Scientist: One histidine catches my eye on this target, the ethyl tert-butyl ether degradation protein EthD from Sphingobium. It sits on a helix beside a lysine, with an aspartate just before it, so one patch offers an aromatic ring and both charges. The binding effects and structures we discuss are all computed; nothing here comes from a laboratory measurement. These are the sequences.

Target: MKEYVYVVHTRPLPGREDDFNKWYSDEHLADVVALPGFVAAQRYRIADPADPKSPERIYLSTYTMRTDDPQAALDHMHKLVASGEMHVTDAVEVSDAVAHLYEVITPVVTAD

Starting binder: SKKLKFKKLNETVSISEEDFIKKMLEMEEKGYVASISYDEDEDYYLVYLRSNFLPYILDVDVDEDENSFLYFLFYDVKSGEVSLFISV

Here is the predicted structure of the unmutated complex.
């Protein structure tokens, strides 16, 4: 099997940040890693809000995947979203969200 | 031909399978669709959109990477309904 990371940048709708974070952190990551082909997930926020446009509203989710067909694993997740079997909040800003799939090309490199 | 437009995510729109496929193939030729797939076991289409197409299908501005596969359409053949979603 090959290893990938699915990387998603999103932000909450204005006034919905608490709803957005509660859904992502308490519900969604666990729902995704329970699916075939997903093995781990983690969330991040901009650590230094030096950007005055969106200093604390840009969030990152990473999903580690191990699968022979990463697109099929994503298609399955998206089918569950569309059927209503996987809950998705209405608190997500849609206009500037970005998602990319990356293939892992090195082992993990650690300091020690 | 027909206009497929959503006011928001998760809103459903009724369209015949023939009209939906014709529209998706037209948009794919213009570079707005990244892929079209059909699941014969569950009788649905899954269509991934390029970000530059979103202003034509949803009433929002898009200013991010045009090669993102964040947005998708789900067309349920049995119901004759299509909905727009994002990947999260």
């Amino acid at each position: 099997m090959k290893e990938y990371v699915y990387v998603v940048h999103t932000r909450p709708l204005p006034g919905r940040e608490d709803d957005f974070n509660k859904w992502y952190s308490d519900e969604h990551l666990a729902d995704v890693v329970a699916l075939p082909g997903f093995v781990a997930a983690q969330r991040y926020r901009i650590a230094d809000p030096a950007d005055p446009k969106s200093p604390e509203r840009i969030y990152l989710s990473t999903y580690t995947m191990r699968t022979d067909d990463p697109q099929a694993a994503l298609d399955h997740m998206h089918k569950l979203v569309a059927s209503g079997e996987m809950h998705v909040t209405d608190a997500v800003e849609v206009s500037d969200a970005v998602a990319h799939l990356y293939e892992v090309i090195t082992p993990v490199v650690t300091a020690d | 031909s027909k206009k497929l437009k959503f006011k928001k995510l998760n809103e459903t729109v009724s369209i015949s399978e023939e009209d939906f496929i014709k529209k998706m193939l037209e948009m794919e030729e213009k570079g707005y669709v990244a892929s079209i797939s059909y699941d014969e076991d569950e009788d649905y289409y899954l269509v991934y959109l390029r970000s530059n197409f979103l202003p034509y299908i949803l009433d929002v501005d898009v200013d991010e990477d045009e090669n993102s596969f964040l947005y998708f359409l789900f067309y349920d053949v049995k119901s004759g309904e299509v909905s727009l979603f994002i990947s999260v």

Where does the binder meet that patch?

Colleague: The histidine is target His78, with target Asp75 and Lys79 nearby. Binder Tyr48 and Ser87 both reach His78, and binder Glu42 forms a salt bridge with Lys79. Elsewhere, binder Val88 sits among target Trp23, His28, Val88 and Val92, while binder Leu70 covers the target's 97 to 99 stretch.

Scientist: Trial 1 is Tyr48Gln/Leu58Ile. Does this variant hold on to the target more tightly in the predictions?

Colleague: Tyr48, on the binder's strand 2, hydrogen-bonds to and packs against target Asp75 and His78. Leu58, on helix 2, only grazes target Val94. Seemingly not; the predicted grip loosens by a wide margin, so the starting design remains the template. The model finds no reliable placement for either new side chain. Glutamine is polar but has no aromatic ring, which may be part of the cost, though Leu58Ile changes too.

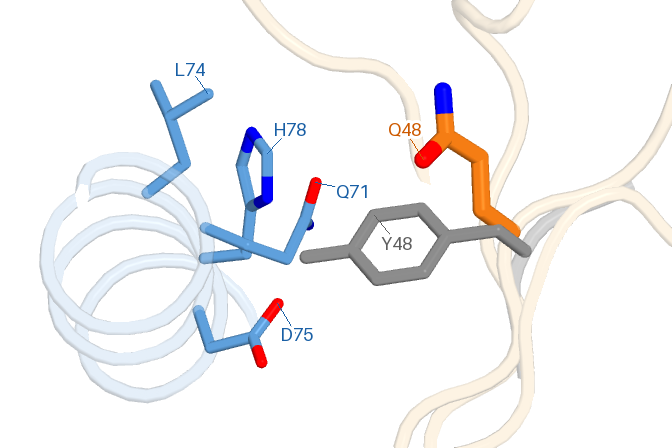
Close-up of Tyr48Gln, with the old side chain in gray, the new one in orange and target Gln71, Leu74, Asp75 and His78 in blue. Only one of the repeated predictions is pictured each time, with dashes for its possible hydrogen bonds; some don't hold up in repeat predictions, and the text doesn't count them.

Scientist: Trial 2 combines Tyr44Trp/Leu46Ile/Glu64Asp/Phe74Met. How is the favourability of binding expected to change?

Colleague: On strand 2, Tyr44 packs on target Lys79 and Leu46 on target Asp75. Phe74, on strand 3, covers target Lys79 and Ala82, and loop residue Glu64 has no steady contact. Predicted favourability goes down, and the template stays. Trp44 adds target Ser83, Ile46 moves to Lys79, and Met74 keeps both its neighbours. However, Glu42 loses its salt bridge with Lys79, a plausible cost that can't be pinned on any one substitution.

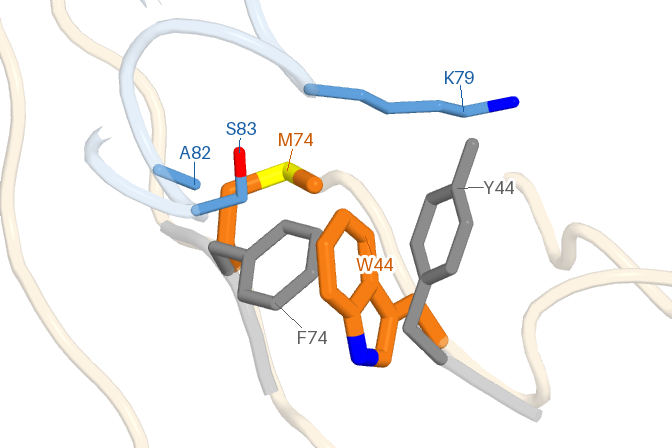
Close-up of Phe74Met and Tyr44Trp near target Lys79, Ala82 and Ser83.

Scientist: Trial 3 is a single substitution, Asp65Trp. I'm deciding whether to order it. Is it predicted to bind better or worse than the template?

Colleague: Asp65 is a loop residue that lightly touches target Val98 and His100. Neither; predicted binding is about the same, so the template is unchanged. Trp65 now packs on Val98, and binder Leu58 gains target Val94, but binder Val88 loses target Val92. Those gains and losses may simply offset each other.

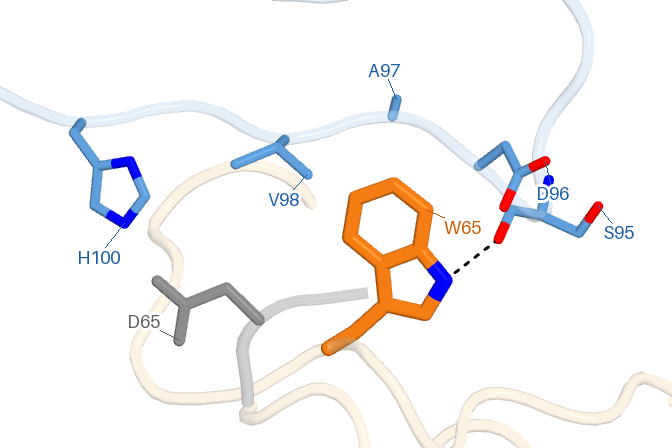
Close-up of Asp65Trp with target Ser95, Asp96, Ala97, Val98 and His100.

Scientist: Trial 4 returns to the tyrosine, with Tyr48His/Asp65Thr. How should its affinity compare with the template's?

Colleague: Tyr48 still bonds to and packs on target Asp75 and His78, and Asp65 still makes only light contact with Val98 and His100. The variant is predicted to fall short, so it isn't carried forward. Neither new side chain gets a dependable position. Histidine is aromatic but smaller than tyrosine, so it may fill the site less well; the pairing leaves that unproven.

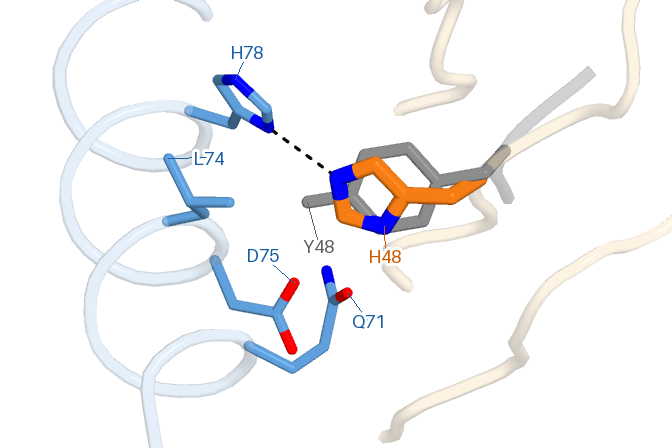
Close-up of Tyr48His with target Gln71, Leu74, Asp75 and His78.

Scientist: Trial 5 is Ser37Lys alone. Does it seem to hold the target more tightly?

Colleague: Ser37, on strand 1, has no steady contact with the target. Seemingly yes; the predicted grip improves, and this variant becomes the template. Lys37 packs on target Asp75 and forms a salt bridge with it. Opposite charges meeting is the likely reason, and here no other substitution clouds the reading.

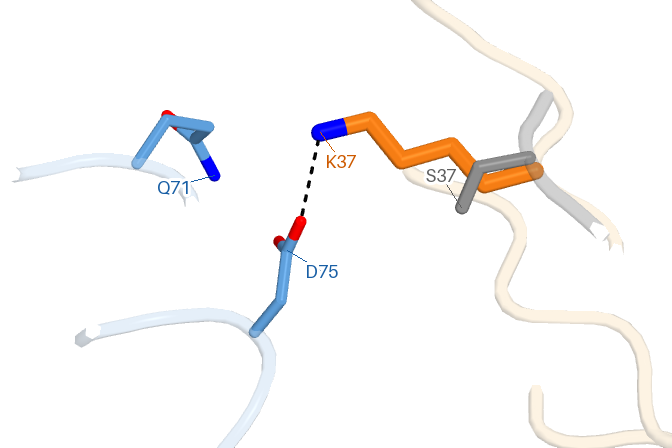
Close-up of Ser37Lys with target Gln71 and Asp75.

Scientist: On that new template, trial 6 is Phe74Glu/Phe85Thr. What happens to the modelled favourability of binding?

Colleague: Phe74 packs on target Ala82, and Phe85, on strand 4, covers target Val81 and Ala82. Favourability is predicted to drop sharply, so the Lys37 design stays. Neither replacement is placed with confidence. A charged glutamate is probably a poor partner for alanine, but the two effects can't be separated.

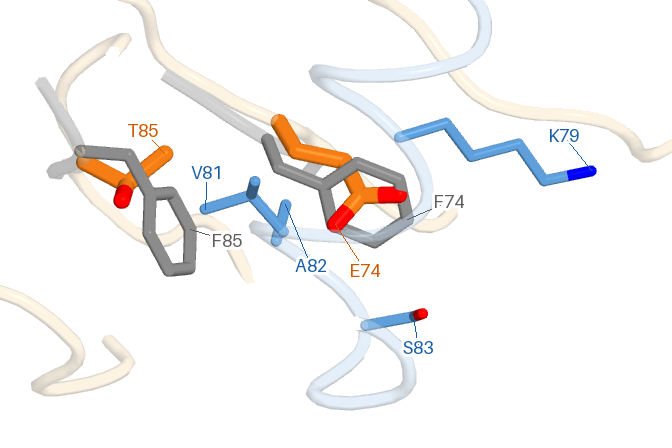
Close-up of Phe74Glu and Phe85Thr near target Lys79, Val81, Ala82 and Ser83.

Scientist: Trial 7 is Leu70Met/Ser87Ile. If I were choosing what to order, would this be expected to beat the template?

Colleague: Leu70 lies across target Ala97, Val98 and Ala99. Ser87 hydrogen-bonds to target Tyr6 and His78 and packs on His78. Worse; predicted binding drops, and the template is kept. Met70 touches the same three residues, while Ile87 packs on Tyr6 and His78 without the hydrogen bonds. Isoleucine's side chain can't form them, which is a likely cost, though Leu70Met may contribute.

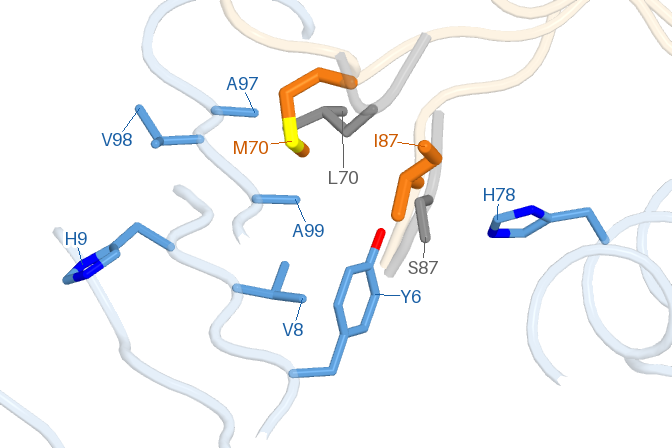
Close-up of Ser87Ile and Leu70Met with target Tyr6, Val8, His9, His78, Ala97, Val98 and Ala99.

Scientist: Trial 8 is Val62Ser. How does its predicted affinity compare?

Colleague: Val62 is a loop residue that brushes target Val94 and Ser95. It matches the template closely in the predictions, so nothing is carried forward. Ser62 brushes target Asp96 instead. One faint contact replaces another, which probably explains the small effect.

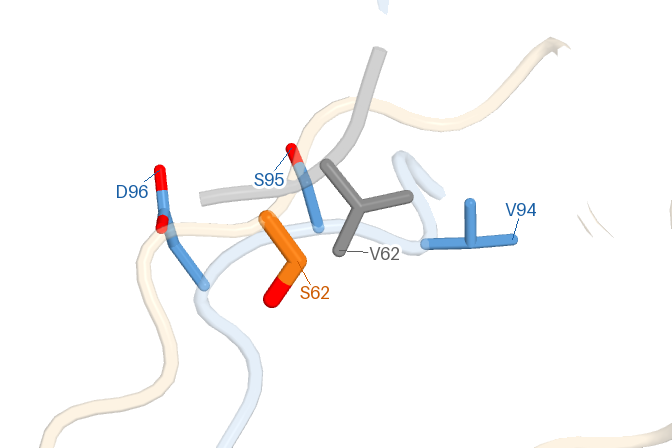
Close-up of Val62Ser with target Val94, Ser95 and Asp96.

Scientist: Trial 9 is Phe72Trp/Phe85Leu. Does the model see a tighter hold?

Colleague: Phe72, on strand 3, packs on target His78, and Phe85 on Val81 and Ala82. Seemingly not; the predicted grip loosens, and the template stands. Trp72 reaches His78, Val81 and Ala82, whereas Leu85 keeps only Ala82. Binder Ser87 also stops packing on His78. The larger tryptophan may be crowding its surroundings, but the pair isn't separated.

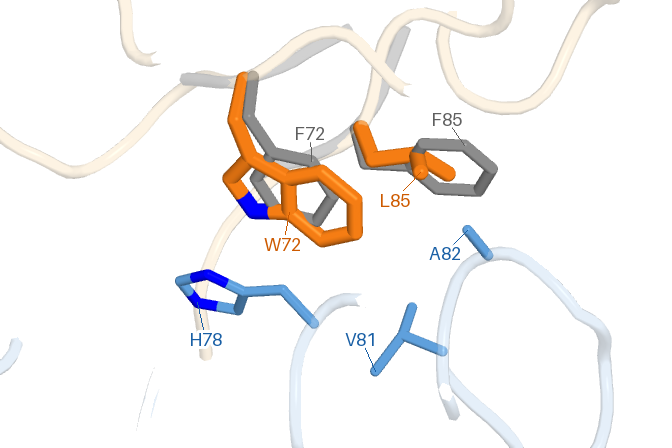
Close-up of Phe72Trp and Phe85Leu with target His78, Val81 and Ala82.

Scientist: Trial 10 is Leu25Asn/Asp63Lys. Which way is binding favourability predicted to move?

Colleague: Leu25, on helix 1, has no steady target contact. Asp63, in a loop, sits near target Asp96, with two negative charges facing each other. Predicted favourability goes up, and this variant becomes the template. Asn25 still has no steady contact, and Lys63 lightly touches Asp96. Replacing repulsion with attraction is a reasonable explanation, though Leu25Asn could also contribute.

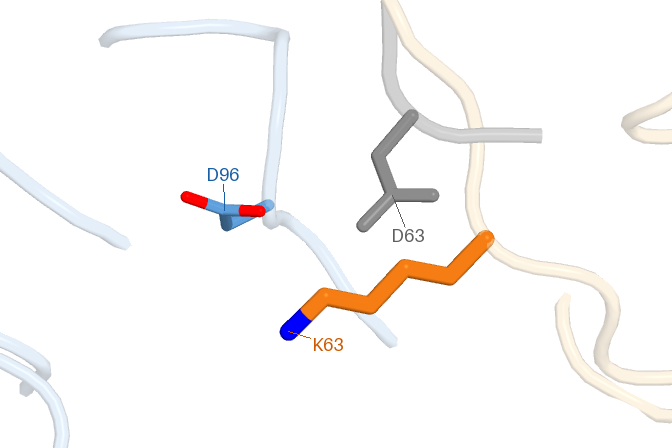
Close-up of Asp63Lys beside target Asp96, with the old binder laid onto the new pose.

Scientist: Trial 11 adds Val88Ile to that template. Would you expect the variant to be better or worse to order?

Colleague: Binder Val88 packs on target Trp23, His28, Val88 and Val92, and its backbone hydrogen-bonds to target Tyr24, His28 and Tyr63. Much worse, by prediction, so the template stays. Ile88 keeps packing only on Trp23 and target Val88, and its backbone keeps only the bond to Tyr63. The whole pose shifts, and Leu70 loses Ala97 and Val98. Isoleucine is slightly bigger than valine, so the site may lack room for it.

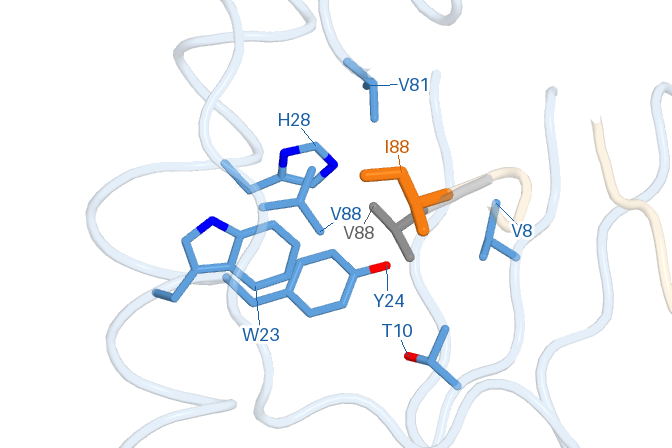
Close-up of Val88Ile with target Val8, Thr10, Trp23, Tyr24, His28, Val81 and Val88.

Scientist: Trial 12 is Glu42Asp/Asp65Lys/Asn67Ser/Tyr71Phe. How does it rate on predicted affinity?

Colleague: Glu42 has its salt bridge with target Lys79, while Asp65 and Asn67 make only light contacts around Val98 to His100. Tyr71 packs on target Val94 and bonds to its backbone. The variant is modelled as roughly equal to the template, which is retained. Asp42 keeps the salt bridge, Lys65 has no steady contact, and Ser67 hydrogen-bonds to the backbone of Ala99. Phe71 still packs on Val94 but, lacking a hydroxyl, loses the bond. Gains and losses probably balance.

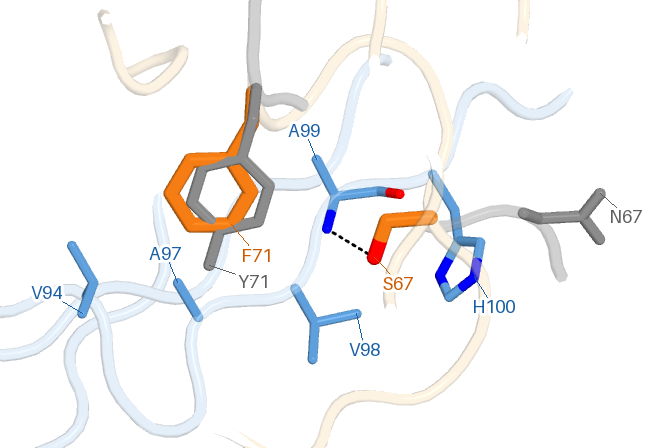
Close-up of Asn67Ser and Tyr71Phe with target Val94, Ala97, Val98, Ala99 and His100.

Scientist: Trial 13 is Lys37Tyr/Tyr44Asp/Tyr48Trp/Leu70Glu. Does that grip the target more firmly in the model?

Colleague: Lys37 has its salt bridge with target Asp75, Tyr44 packs on Lys79, Tyr48 engages Asp75 and His78, and Leu70 covers Ala97 to Ala99. Seemingly not; the predicted grip weakens greatly, and the template remains. None of the four new side chains has a trustworthy position. Giving up lysine's positive charge near Asp75 is one likely cost among several.

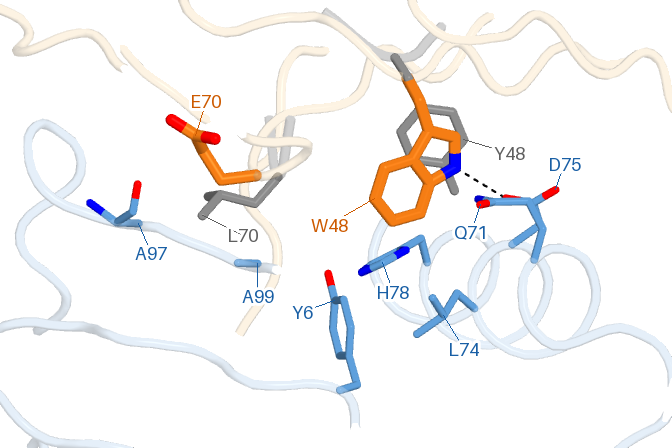
Close-up of Tyr48Trp and Leu70Glu with target Tyr6, Gln71, Leu74, Asp75, His78, Ala97 and Ala99.

Scientist: Trial 14 is Leu9Arg/Val88Ile. What does it do to the predicted favourability?

Colleague: Leu9, a loop residue, packs on target Val94, and binder Val88 has the packing and backbone bonds described earlier. Favourability is predicted to go down, so neither substitution is kept. Arg9 still packs on Val94. Ile88 retains all three backbone partners but no longer packs on His28 or Val92. Its extra bulk again looks like a plausible problem, with Leu9Arg a possible contributor.

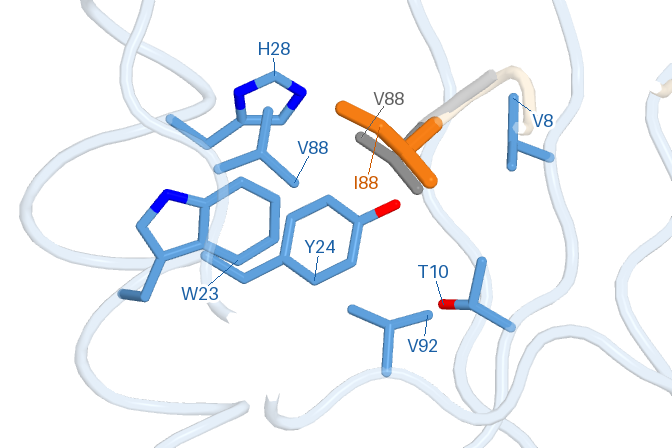
Close-up of Val88Ile with target Val8, Thr10, Trp23, Tyr24, His28, Val88 and Val92.

Scientist: Trial 15 is Glu64Asp/Asn67Ser/Ser68Val/Phe85His. Is it predicted to be worth ordering over the template?

Colleague: Glu64 has no steady contact, Asn67 and Ser68 touch the 97 to 100 stretch lightly, and Phe85 packs on target Val81 and Ala82. Better; predicted binding improves, and all four are carried forward. Asp64 packs on Val98, Ser67 bonds to the backbone of Ala99, Val68 has no steady contact, and His85 keeps Ala82. Binder Phe69 also gains target Tyr6, Gln71 and Leu74. The added contacts may help, but no single substitution earns the credit.

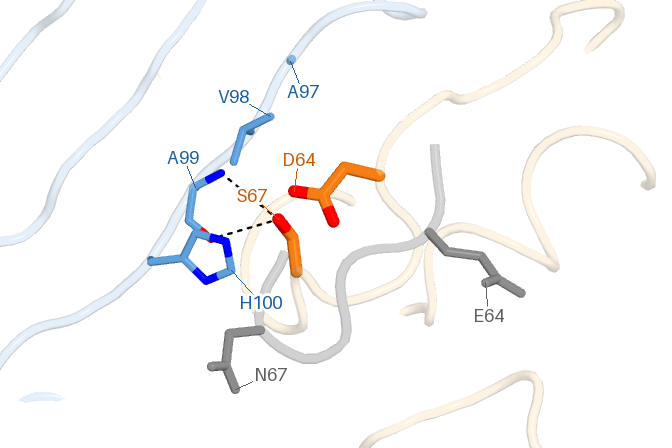
Close-up of Asn67Ser and Glu64Asp with target Ala97, Val98, Ala99 and His100.

Scientist: Trial 16 is Leu9Met/Lys30Ile/Asp59Gly/Phe69Leu. How does its modelled affinity compare with the template's?

Colleague: Leu9 packs on target Val94, and Phe69 on Tyr6, Gln71, Leu74 and Leu101. Lys30 and Asp59 have no steady contact. It is predicted to outperform the template, and replaces it. Met9 stays on Val94, Leu69 keeps only Tyr6, and Ile30 and Gly59 remain without steady contact. With fewer contacts overall, the interface doesn't explain the gain.

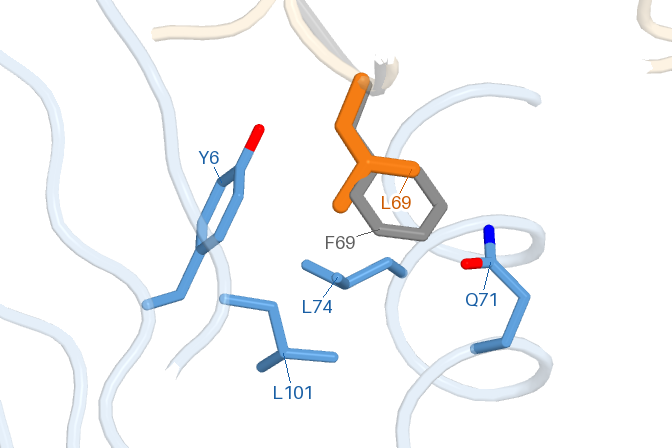
Close-up of Phe69Leu with target Tyr6, Gln71, Leu74 and Leu101.

Scientist: So which design is the overall best, and how far has it come?

Colleague: The trial 16 variant, predicted to bind far better than the starting design. In its modelled complex, Lys63 now forms a full salt bridge with target Asp96.

Final binder: SKKLKFKKMNETVSISEEDFIKKMNEMEEIGYVASIKYDEDEDYYLVYLRSNFLPYILGVDVKDDESVLLYFLFYDVKSGEVSLHISV

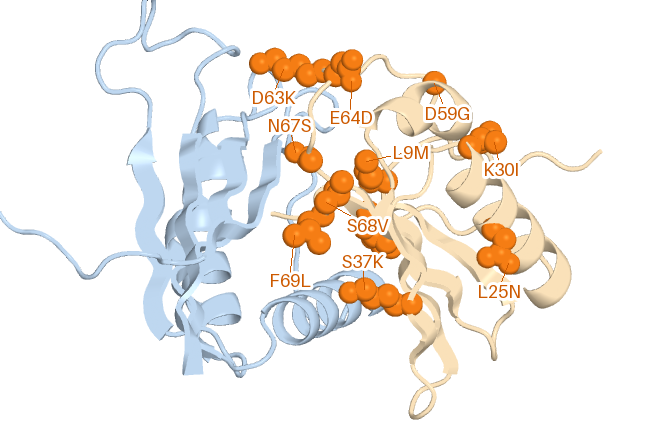
The whole final complex, with the target in pale blue, the binder in pale orange and the side chains that differ from the start as orange spheres.

Scientist: What does this target want from a binder?

Colleague: Around target Asp75 and His78, the predictions favor a lysine at binder position 37, the clearest gain because it was tested alone, and tyrosine at 48. Glutamine, histidine and tryptophan at 48 all appear in losing variants, though never alone. An acid at 42 suits target Lys79, and serine at 87 can bond to Tyr6 and His78.

Binder position 88 wants valine: isoleucine alone is predicted to be much worse. Near target Asp96, a positive charge at 63 looks preferable to a negative one, with some doubt because Leu25Asn came along. Leucine at 70 and phenylalanines at 72 and 74 are the safer choices, since their replacements appear only in losing combinations. Serine at 67 offers a bond to the Ala99 backbone, in one neutral and one improved combination.

Positions 62 and 65 seem forgiving: Val62Ser and Asp65Trp each change little alone. Histidine at 85 and leucine at 69 arrived in improved groups, so their own value is unsettled. What to avoid, on these predictions, is extra bulk at 88, acids facing Asp96, and giving up the charge pairing with Asp75.